User: I want to learn what makes a binder better against one target, a flavin reductase-like domain protein from Actinomycetes.
Target sequence: MLDTDTFRKVFGSFPTPVAIVTALGSDGEPAGFTCNAFSAVSAAPPLLLLCAGKGSRTLSAILSSGAFAMNFVAHRGRDTALAFAGKTQRKFDGVPWRGGLAGVPVLTEDAVAYAGCTLVETVEAGDHLLLIGRIEESETFAGAAALYQRGEFGRWEPDRRLAVQH
Starting binder, a 77-residue minibinder: DSESESKEREKLYKEVVQELKSLIKKAEKKGSEDSKEKKELYEGILANLQANYPKAAKKSINPLKGLKSYLKWLERQ

Co-folded model of the target and the binder:
């Protein structure tokens, strides 16, 4: 069986986009965690997937509410994404957000896009659940997307001929 | 069948609610610090589920199956 270090090395060998997944818990308490295990799934109907670790407190909020948002992180939002990867209690302090679908937090200042989703299906997969969400609303924003590779954040930029200095 | 699917969702919802209530009682009776944390988590899940179920129930049964599976995992922790 592949050991954990080799697994992490393989999946750290290429850049990934980053998202902050948000949801509402009981009494409207916001929850969120940083994720790079997600993908578009279908255009018609509009579906995406994400993989959430079973130990995630945000996962219980998603499962019990049936709604969540994917906040696809902009490079300018990388410090927020780093904070949401941790276990701190007050992740949302000082982070601008507004209520979206079902009041779910939307981190418009830290994202290049968001997708407000209803939970459609779950699949148990080892130490994670795979979640299928139907996209009910979305918006795109300006800015460069954050990339994550080998434990470091970077930004996506097109080839040199598009990286004109100003 | 849409009517059959709705009845199945309602049945599963009731099962999950009863399971949560049972888990809360079990954790309360045990009284350890770990059990107190689990009790609070189950109470939050139950409250959130009950607040949102009228909307979620019309969409799919699979999230309820996912929650039931997740509760079994939590109990083993």
């Amino acid at each position: 069986m592949l050991d954990t270090d080799t697994f992490r090395k393989v999946f750290g060998s290429f850049p990934t986009p980053v998202a902050i997944v948000t949801a509402l818990g009981s009494d409207g308490e916001p929850a969120g965690f940083t994720c790079n295990a997600f993908s578009a799934v279908s255009a018609a109907p509009p579906l995406l997937l994400l993989c959430a670790g079973k130990g995630s407190r945000t996962l219980s909020a998603i499962l019990s509410s049936g709604a969540f948002a994917m906040n696809f992180v902009a490079h300018r939002g990388r410090d927020t994404a780093l904070a949401f990867a941790g276990k701190t209690q007050r992740k949302f302090d000082g982070v601008p957000w507004r209520g979206g679908l079902a009041g779910v937090p939307v981190l418009t200042e830290d994202a290049v896009a968001y997708a407000g989703c209803t939970l459609v299906e779950t699949v148990e997969a080892g130490d994670h659940l795979l979640l299928i969400g139907r996209i009910e609303e979305s918006e795109t924003f300006a800015g460069a997307a954050a990339l994550y590779q080998r434990g470091e954040f970077g930004r996506w930029e097109p080839d040199r001929r598009l990286a004109v200095q100003h | 069948d849409s009517e059959s699917e709705s009845k199945e969702r309602e049945k599963l919802y009731k099962e999950v609610v009863q399971e949560l209530k049972s888990l809360i009682k079990k954790a309360e009776k045990k009284g350890s610090e770990d059990s107190k944390e689990k009790k609070e988590l189950y109470e939050g899940i139950l409250a959130n589920l009950q607040a949102n179920y009228p909307k979620a129930a019309k969409k799919s049964i699979n999230p309820l199956k996912g929650l039931k599976s997740y509760l079994k995992w939590l109990e083993r922790q």
How does this design sit before anything is changed?

Expert: Everything here, structures and outcomes alike, is computed; no affinity has been measured. In the model, the binder uses its second and third helices and the loop between them. On helix 2, N48 hydrogen-bonds to the backbone of target L24 and to target S64, while I45 and N52 pack against target S60 and S65. In the loop, K59 packs on target T118 and S60 hydrogen-bonds to the backbone of target V120. On helix 3, N62 bonds to target E121, P63 packs on target L119 and V120, and L67 packs on target L63. Y70 lies over target K54, L59, S60 and L63 and bonds to the backbone of K54, with W73 nearby on K54 and G55.

User: Take helix 2 first. What happens with N48->D, L49->E and N52->F together?

Expert: Predicted affinity decreases sharply, so the starting design remains the running best. Before the changes, N48 makes the contacts just described, L49 only grazes target S64, and N52 packs on target S65. The variant has no reliably modelled placement, so its new contacts can't be read. Two added negative charges and a bulky ring may suit this polar patch poorly, but the three changes can't be separated.

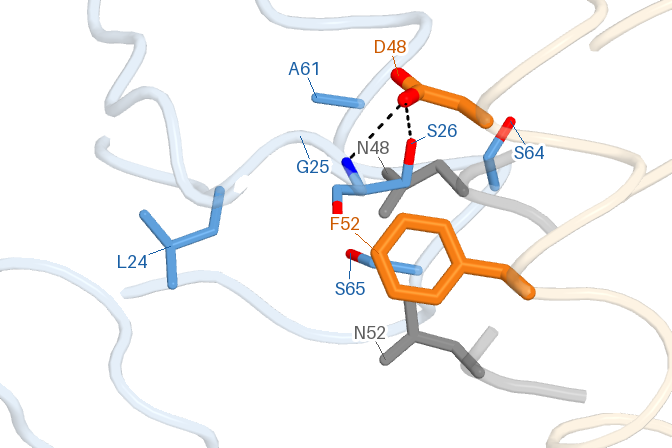
Close-up of N48->D and N52->F, with the old side chains gray, the new ones orange and target residues including L24, S26, S64 and S65 blue. In every panel, a dashed line is a polar contact in that particular model; only those that persist from model to model count as bonds in the text.

User: And N48->G alone, which removes that side chain?

Expert: This variant is far less likely to bind, by the model, and it is not carried forward. N48 bonds to the backbone of target L24 and to S64, and packs on G25, S26 and S64. G48 keeps only slight contact with target S26 and S64. Glycine has no side chain to form those hydrogen bonds, which probably accounts for much of the loss.

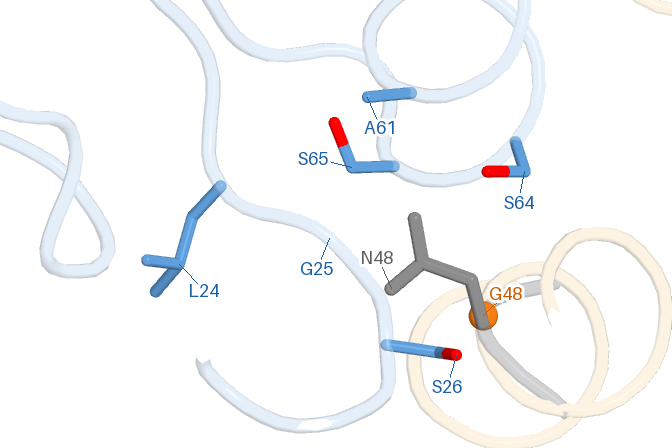
Close-up of N48->G beside target residues L24, G25, S26 and S64.

User: Now a spread-out set: L12->V on helix 1, K59->N in the loop, and N62->S at the start of helix 3.

Expert: The set is predicted to improve binding, and all three changes enter the running best. Position 12 has no steady target contact before or after. K59 packs on target T118, whereas N59 lightly touches T118, L119 and R134. N62 bonds to and packs on target E121; S62 keeps the packing, and both its backbone and its side chain now hydrogen-bond to target T122. Small, polar serine may fit well beside this strand, though the gain belongs to the set, not to any one change.

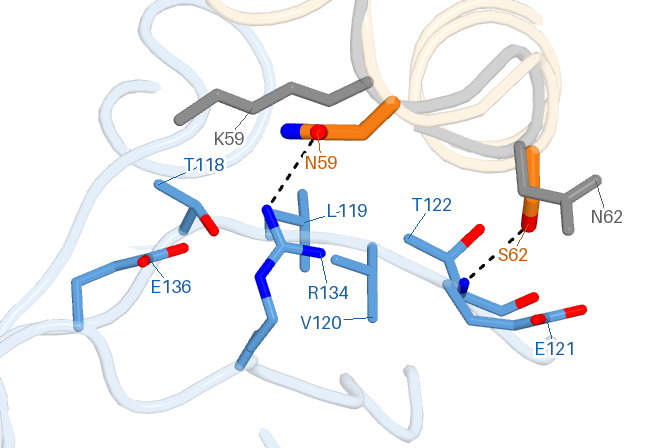
Close-up of N62->S and K59->N near target residues T118, L119, E121, T122 and R134.

User: On helix 3, L67 faces target L63. What does L67->V do?

Expert: The calculation strongly disfavors it, and L67 stays. V67 still packs on target L63, but two contacts elsewhere disappear: N48's packing on target G25 and Y70's hydrogen bond to the backbone of target K54. Valine is smaller than leucine, so it may fill this greasy spot less well and leave the neighboring contacts less settled.

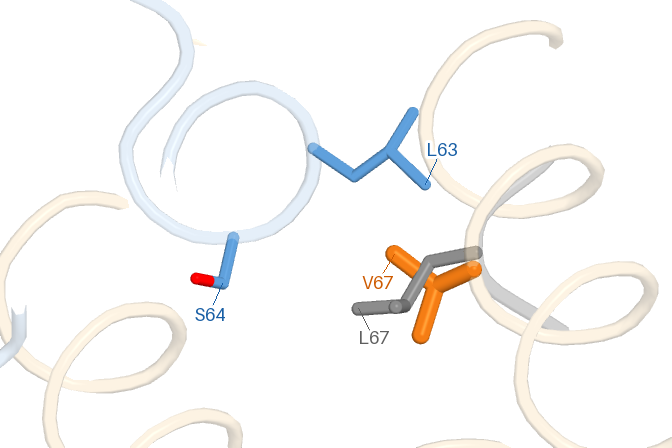
Close-up of L67->V against target residues L63 and S64.

User: Back to helix 2, with N48->Q, L49->H and N52->H at once?

Expert: Binding is predicted to be impaired, so the running best doesn't change. Oddly, the contacts look well kept. Q48 bonds to target S64 and to the backbones of L24 and G25, and H52 packs on target S65 as N52 does. The visible loss is at position 49, where a backbone-to-backbone hydrogen bond with target S64 gives way to a light touch. That may contribute, but the contacts alone don't settle which change does the harm.

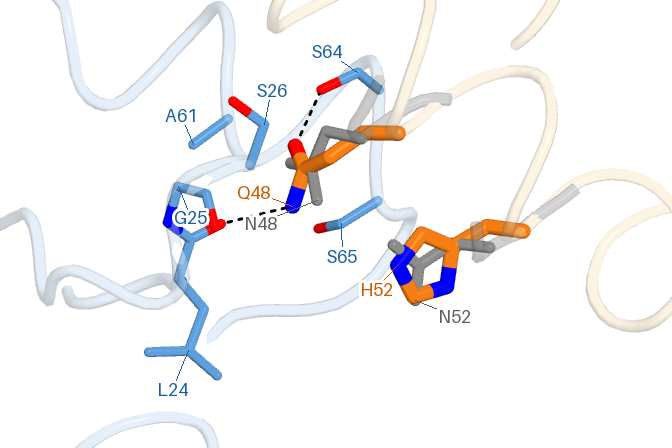
Close-up of N48->Q and N52->H by target residues L24, G25, S26, S64 and S65.

User: What if Y70 loses only its hydroxyl, as Y70->F?

Expert: Predicted affinity decreases, and Y70 is kept. In the running best, Y70 packs on target K54, L59, S60 and L63 while hydrogen-bonding to the backbones of K54 and S56. F70 keeps all of that packing but loses both bonds. Elsewhere S62 gains a bond to target E121, which doesn't make up the difference. The missing hydroxyl is the likely reason: phenylalanine has the ring but nothing on it to hydrogen-bond.

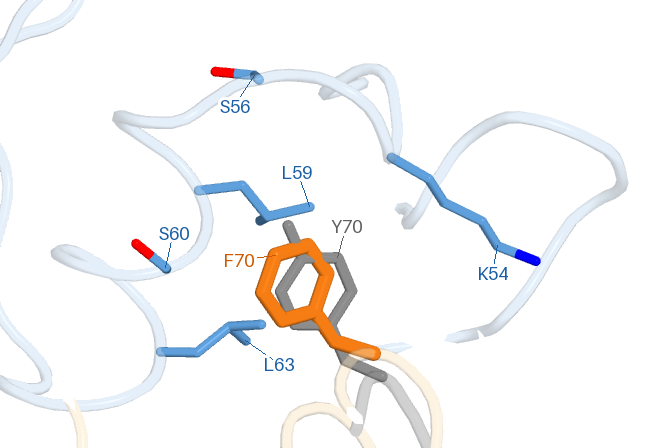
Close-up of Y70->F over target residues K54, S56, L59, S60 and L63.

User: Can N52->H be tested by itself?

Expert: Yes, and alone it is still less likely to bind, by the model; N52 remains. Both N52 and H52 pack on target S65. L67 gains packing on target S64, while L49 loses its backbone bond with that same residue. Histidine is bulkier than asparagine and may sit less easily here, but the contacts give no clear explanation. The result does show that N52->H is unfavorable without any help from changes at 48 or 49.

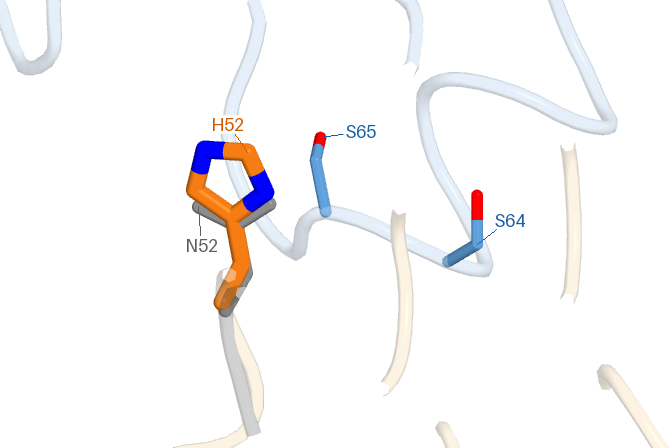
Close-up of N52->H next to target residues S64 and S65.

User: In the loop after helix 2, A56 lightly touches target S65 and G66. How does A56->V fare?

Expert: It is favored by the calculation, and V56 joins the running best. V56 packs on both target residues that A56 only brushed, and S62's side chain gains a hydrogen bond to target T122. N48 stops packing on target S65 and L49 loses its backbone bond with S64, yet the prediction still improves. A slightly larger nonpolar side chain probably covers this spot better than alanine's single methyl.

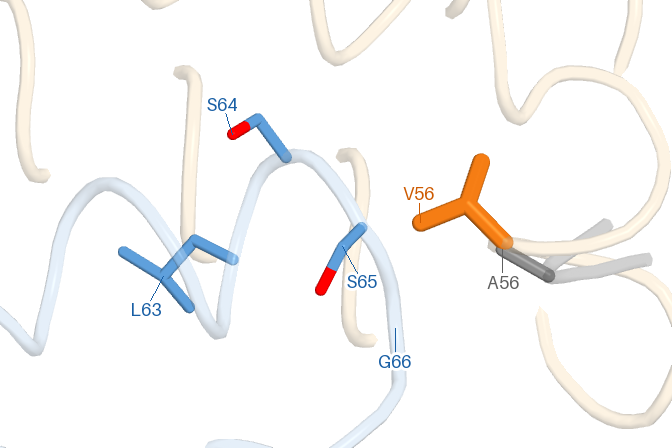
Close-up of A56->V packing against target residues S65 and G66.

User: Its neighbor, K55, has no steady target contact. What about K55->R?

Expert: The model expects better binding here too, and R55 is carried forward. It hydrogen-bonds to the backbone of target S65. Around it, K58 forms a salt bridge with target E136, N59 bonds to the backbone of target L119, and L49's bond with S64 returns, while S62 loses its bonds to T122. Arginine keeps lysine's positive charge and offers more ways to hydrogen-bond, a plausible source of the gain.

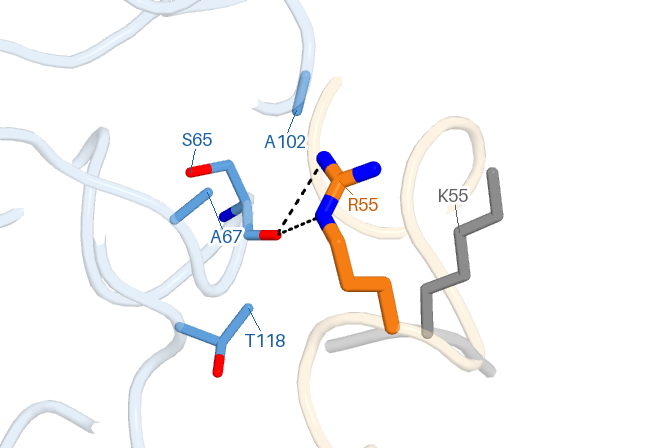
Close-up of K55->R near target residues S65, A67, A102 and T118.

User: Return to position 70. What does Y70->L do, with no ring at all?

Expert: Predicted affinity falls sharply, so Y70 stays in place. It bonds to the backbone of target K54 and packs on K54, L59 and L63. For L70 the model settles on no trustworthy placement, so its contacts can't be compared. Leucine is greasy but has neither the aromatic ring nor the hydroxyl, and losing both may explain why the drop is larger than with phenylalanine.

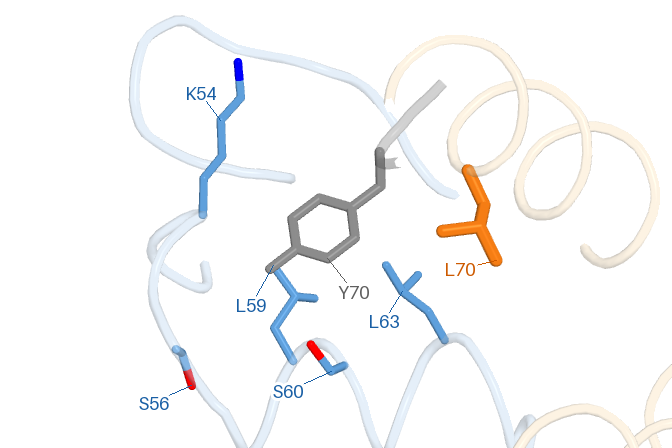
Close-up of Y70->L, with the variant laid onto the earlier design's pose, near target residues K54, L59, S60 and L63.

User: Next, N48->S, R55->Q and, on helix 3, G66->I together?

Expert: The combination is strongly disfavored by the calculation and is dropped. S48 still bonds to target S64 but loses the bond to the backbone of L24 and the packing on G25. Q55 has no steady target contact, where R55 bonds to the backbone of S65. I66 gains packing on target T122, E124 and L129, but K58's salt bridge with E136 and P63's packing on V120 vanish. Added greasy contact evidently doesn't offset the rest, though no single change can be blamed.

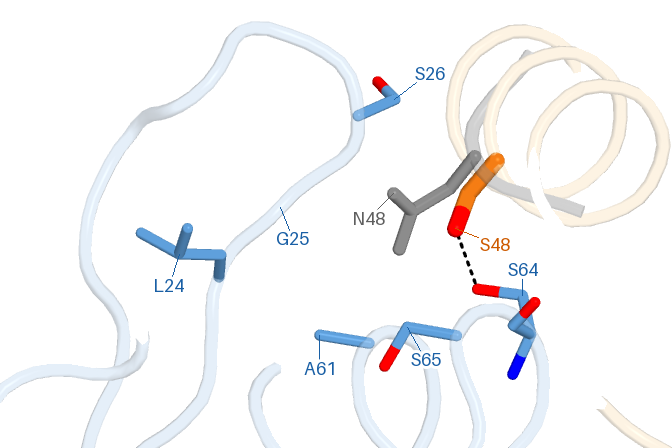
Close-up of N48->S beside target residues L24, G25, S26 and S64.

User: What about S2->E, in the loop at the binder's start?

Expert: The prediction is essentially unchanged, and S2 is retained. Neither side chain has a steady target contact. V56 no longer packs on target G66, without a visible effect on the outcome. A new charge this far from the interface plausibly matters little.

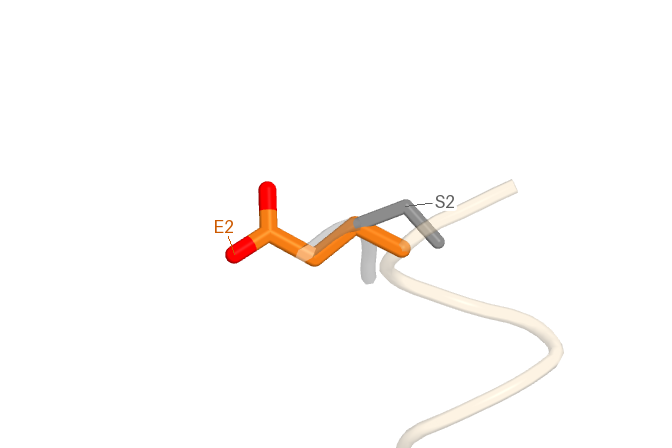
Close-up of S2->E, with no target residue near enough to be drawn.

User: And W73->Y, near the end of helix 3?

Expert: Binding is predicted to be about as likely as before, so W73 stays. Both W73 and Y73 pack on target K54. Tyrosine is also aromatic, which may be why the swap is tolerated.

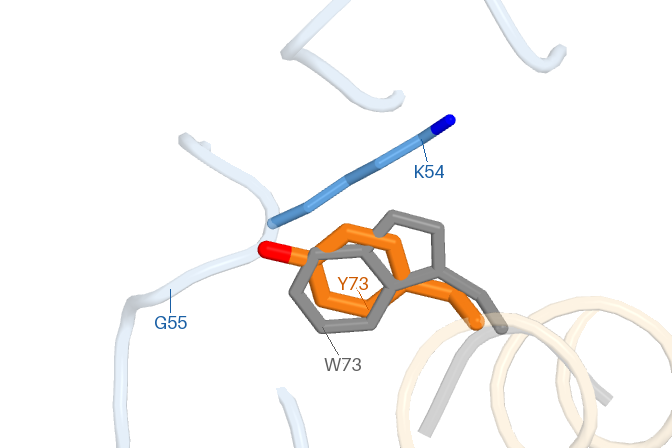
Close-up of W73->Y by target residues K54 and G55.

User: On helix 2, does L41->Q matter?

Expert: The model sees no real difference, and L41 is kept. L41 makes slight contact with target S60; Q41 makes equally light contact with S60 and R57. With so little touching either way, a neutral result is unsurprising.

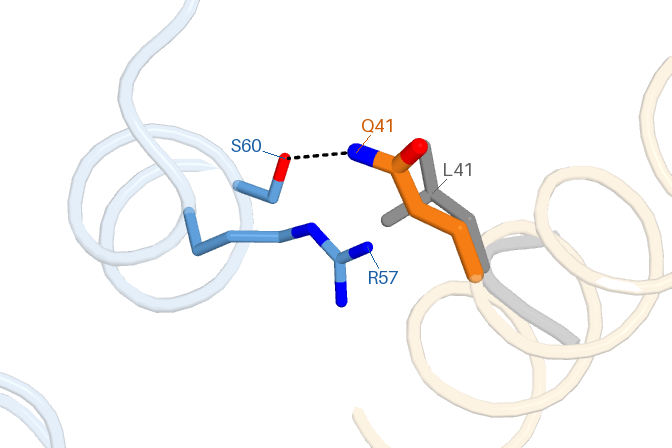
Close-up of L41->Q near target residues R57 and S60.

User: Now D34->N and G44->S on helix 2, with G66->S on helix 3?

Expert: Together they are predicted to impair binding, and the running best stands. Position 34 has no steady target contact in either form. S44 gains a hydrogen bond to target S26 and S66 gains one to T122, while N48 picks up a bond to the backbone of A61. Against that, K58's salt bridge with E136 and P63's packing on V120 are lost. Those losses may outweigh the new bonds, but the changes can't be told apart.

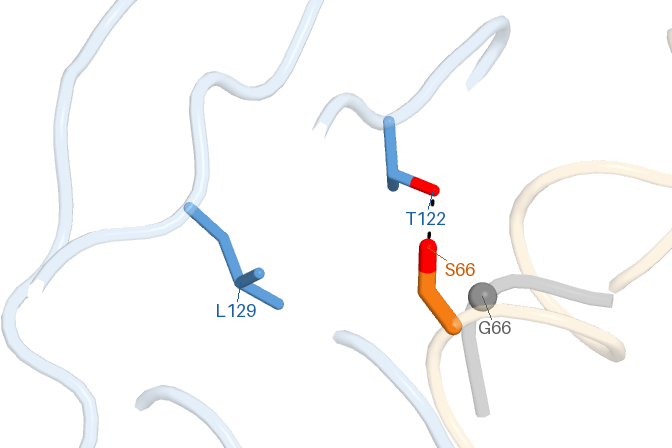
Close-up of G66->S near target residues T122 and L129.

User: Which design is best overall, and what does it teach about this target?

Expert: The best is the version carrying L12->V, K59->N, N62->S, A56->V and K55->R, with a large predicted improvement over the start.
Final binder: DSESESKEREKVYKEVVQELKSLIKKAEKKGSEDSKEKKELYEGILANLQANYPRVAKNSISPLKGLKSYLKWLERQ

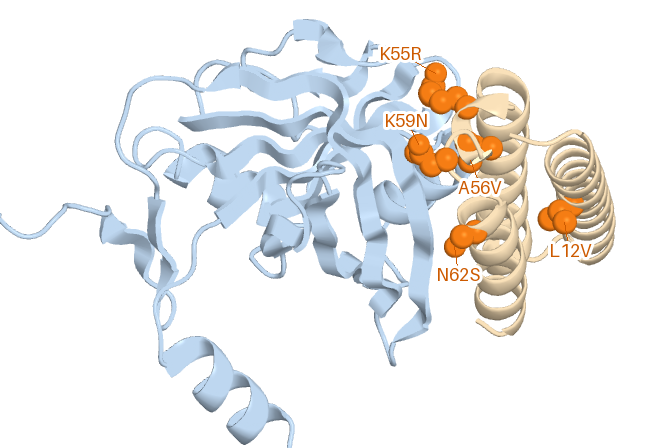
The whole final complex, with the target pale blue, the binder pale orange and the side chains that differ from the start shown as orange spheres.

The predictions favor a binder that matches a mixed surface. Facing target L24 to S26 and S64, position 48 wants asparagine's hydrogen-bonding side chain: glycine alone costs a great deal, and the sets containing aspartate, glutamine or serine there also do worse. Position 52, on target S65, favors asparagine over histidine.

Over target K54, L59 and L63, position 70 needs both an aromatic ring and a hydroxyl, and position 67 needs leucine's full size. Position 73 accepts tryptophan or tyrosine.

In the loop, valine at 56 covers target S65 and G66, and arginine at 55 reaches the backbone of S65. Along the target strand from T118 to T122, N59 and S62 make polar contacts and P63 packs, though the benefit of N59 and S62 was seen only as part of a set.

What to avoid is trimming L67, stripping polar groups from N48 or Y70, and counting contacts as proof: the sets that put isoleucine or serine at 66 gain contacts there yet are predicted to bind worse.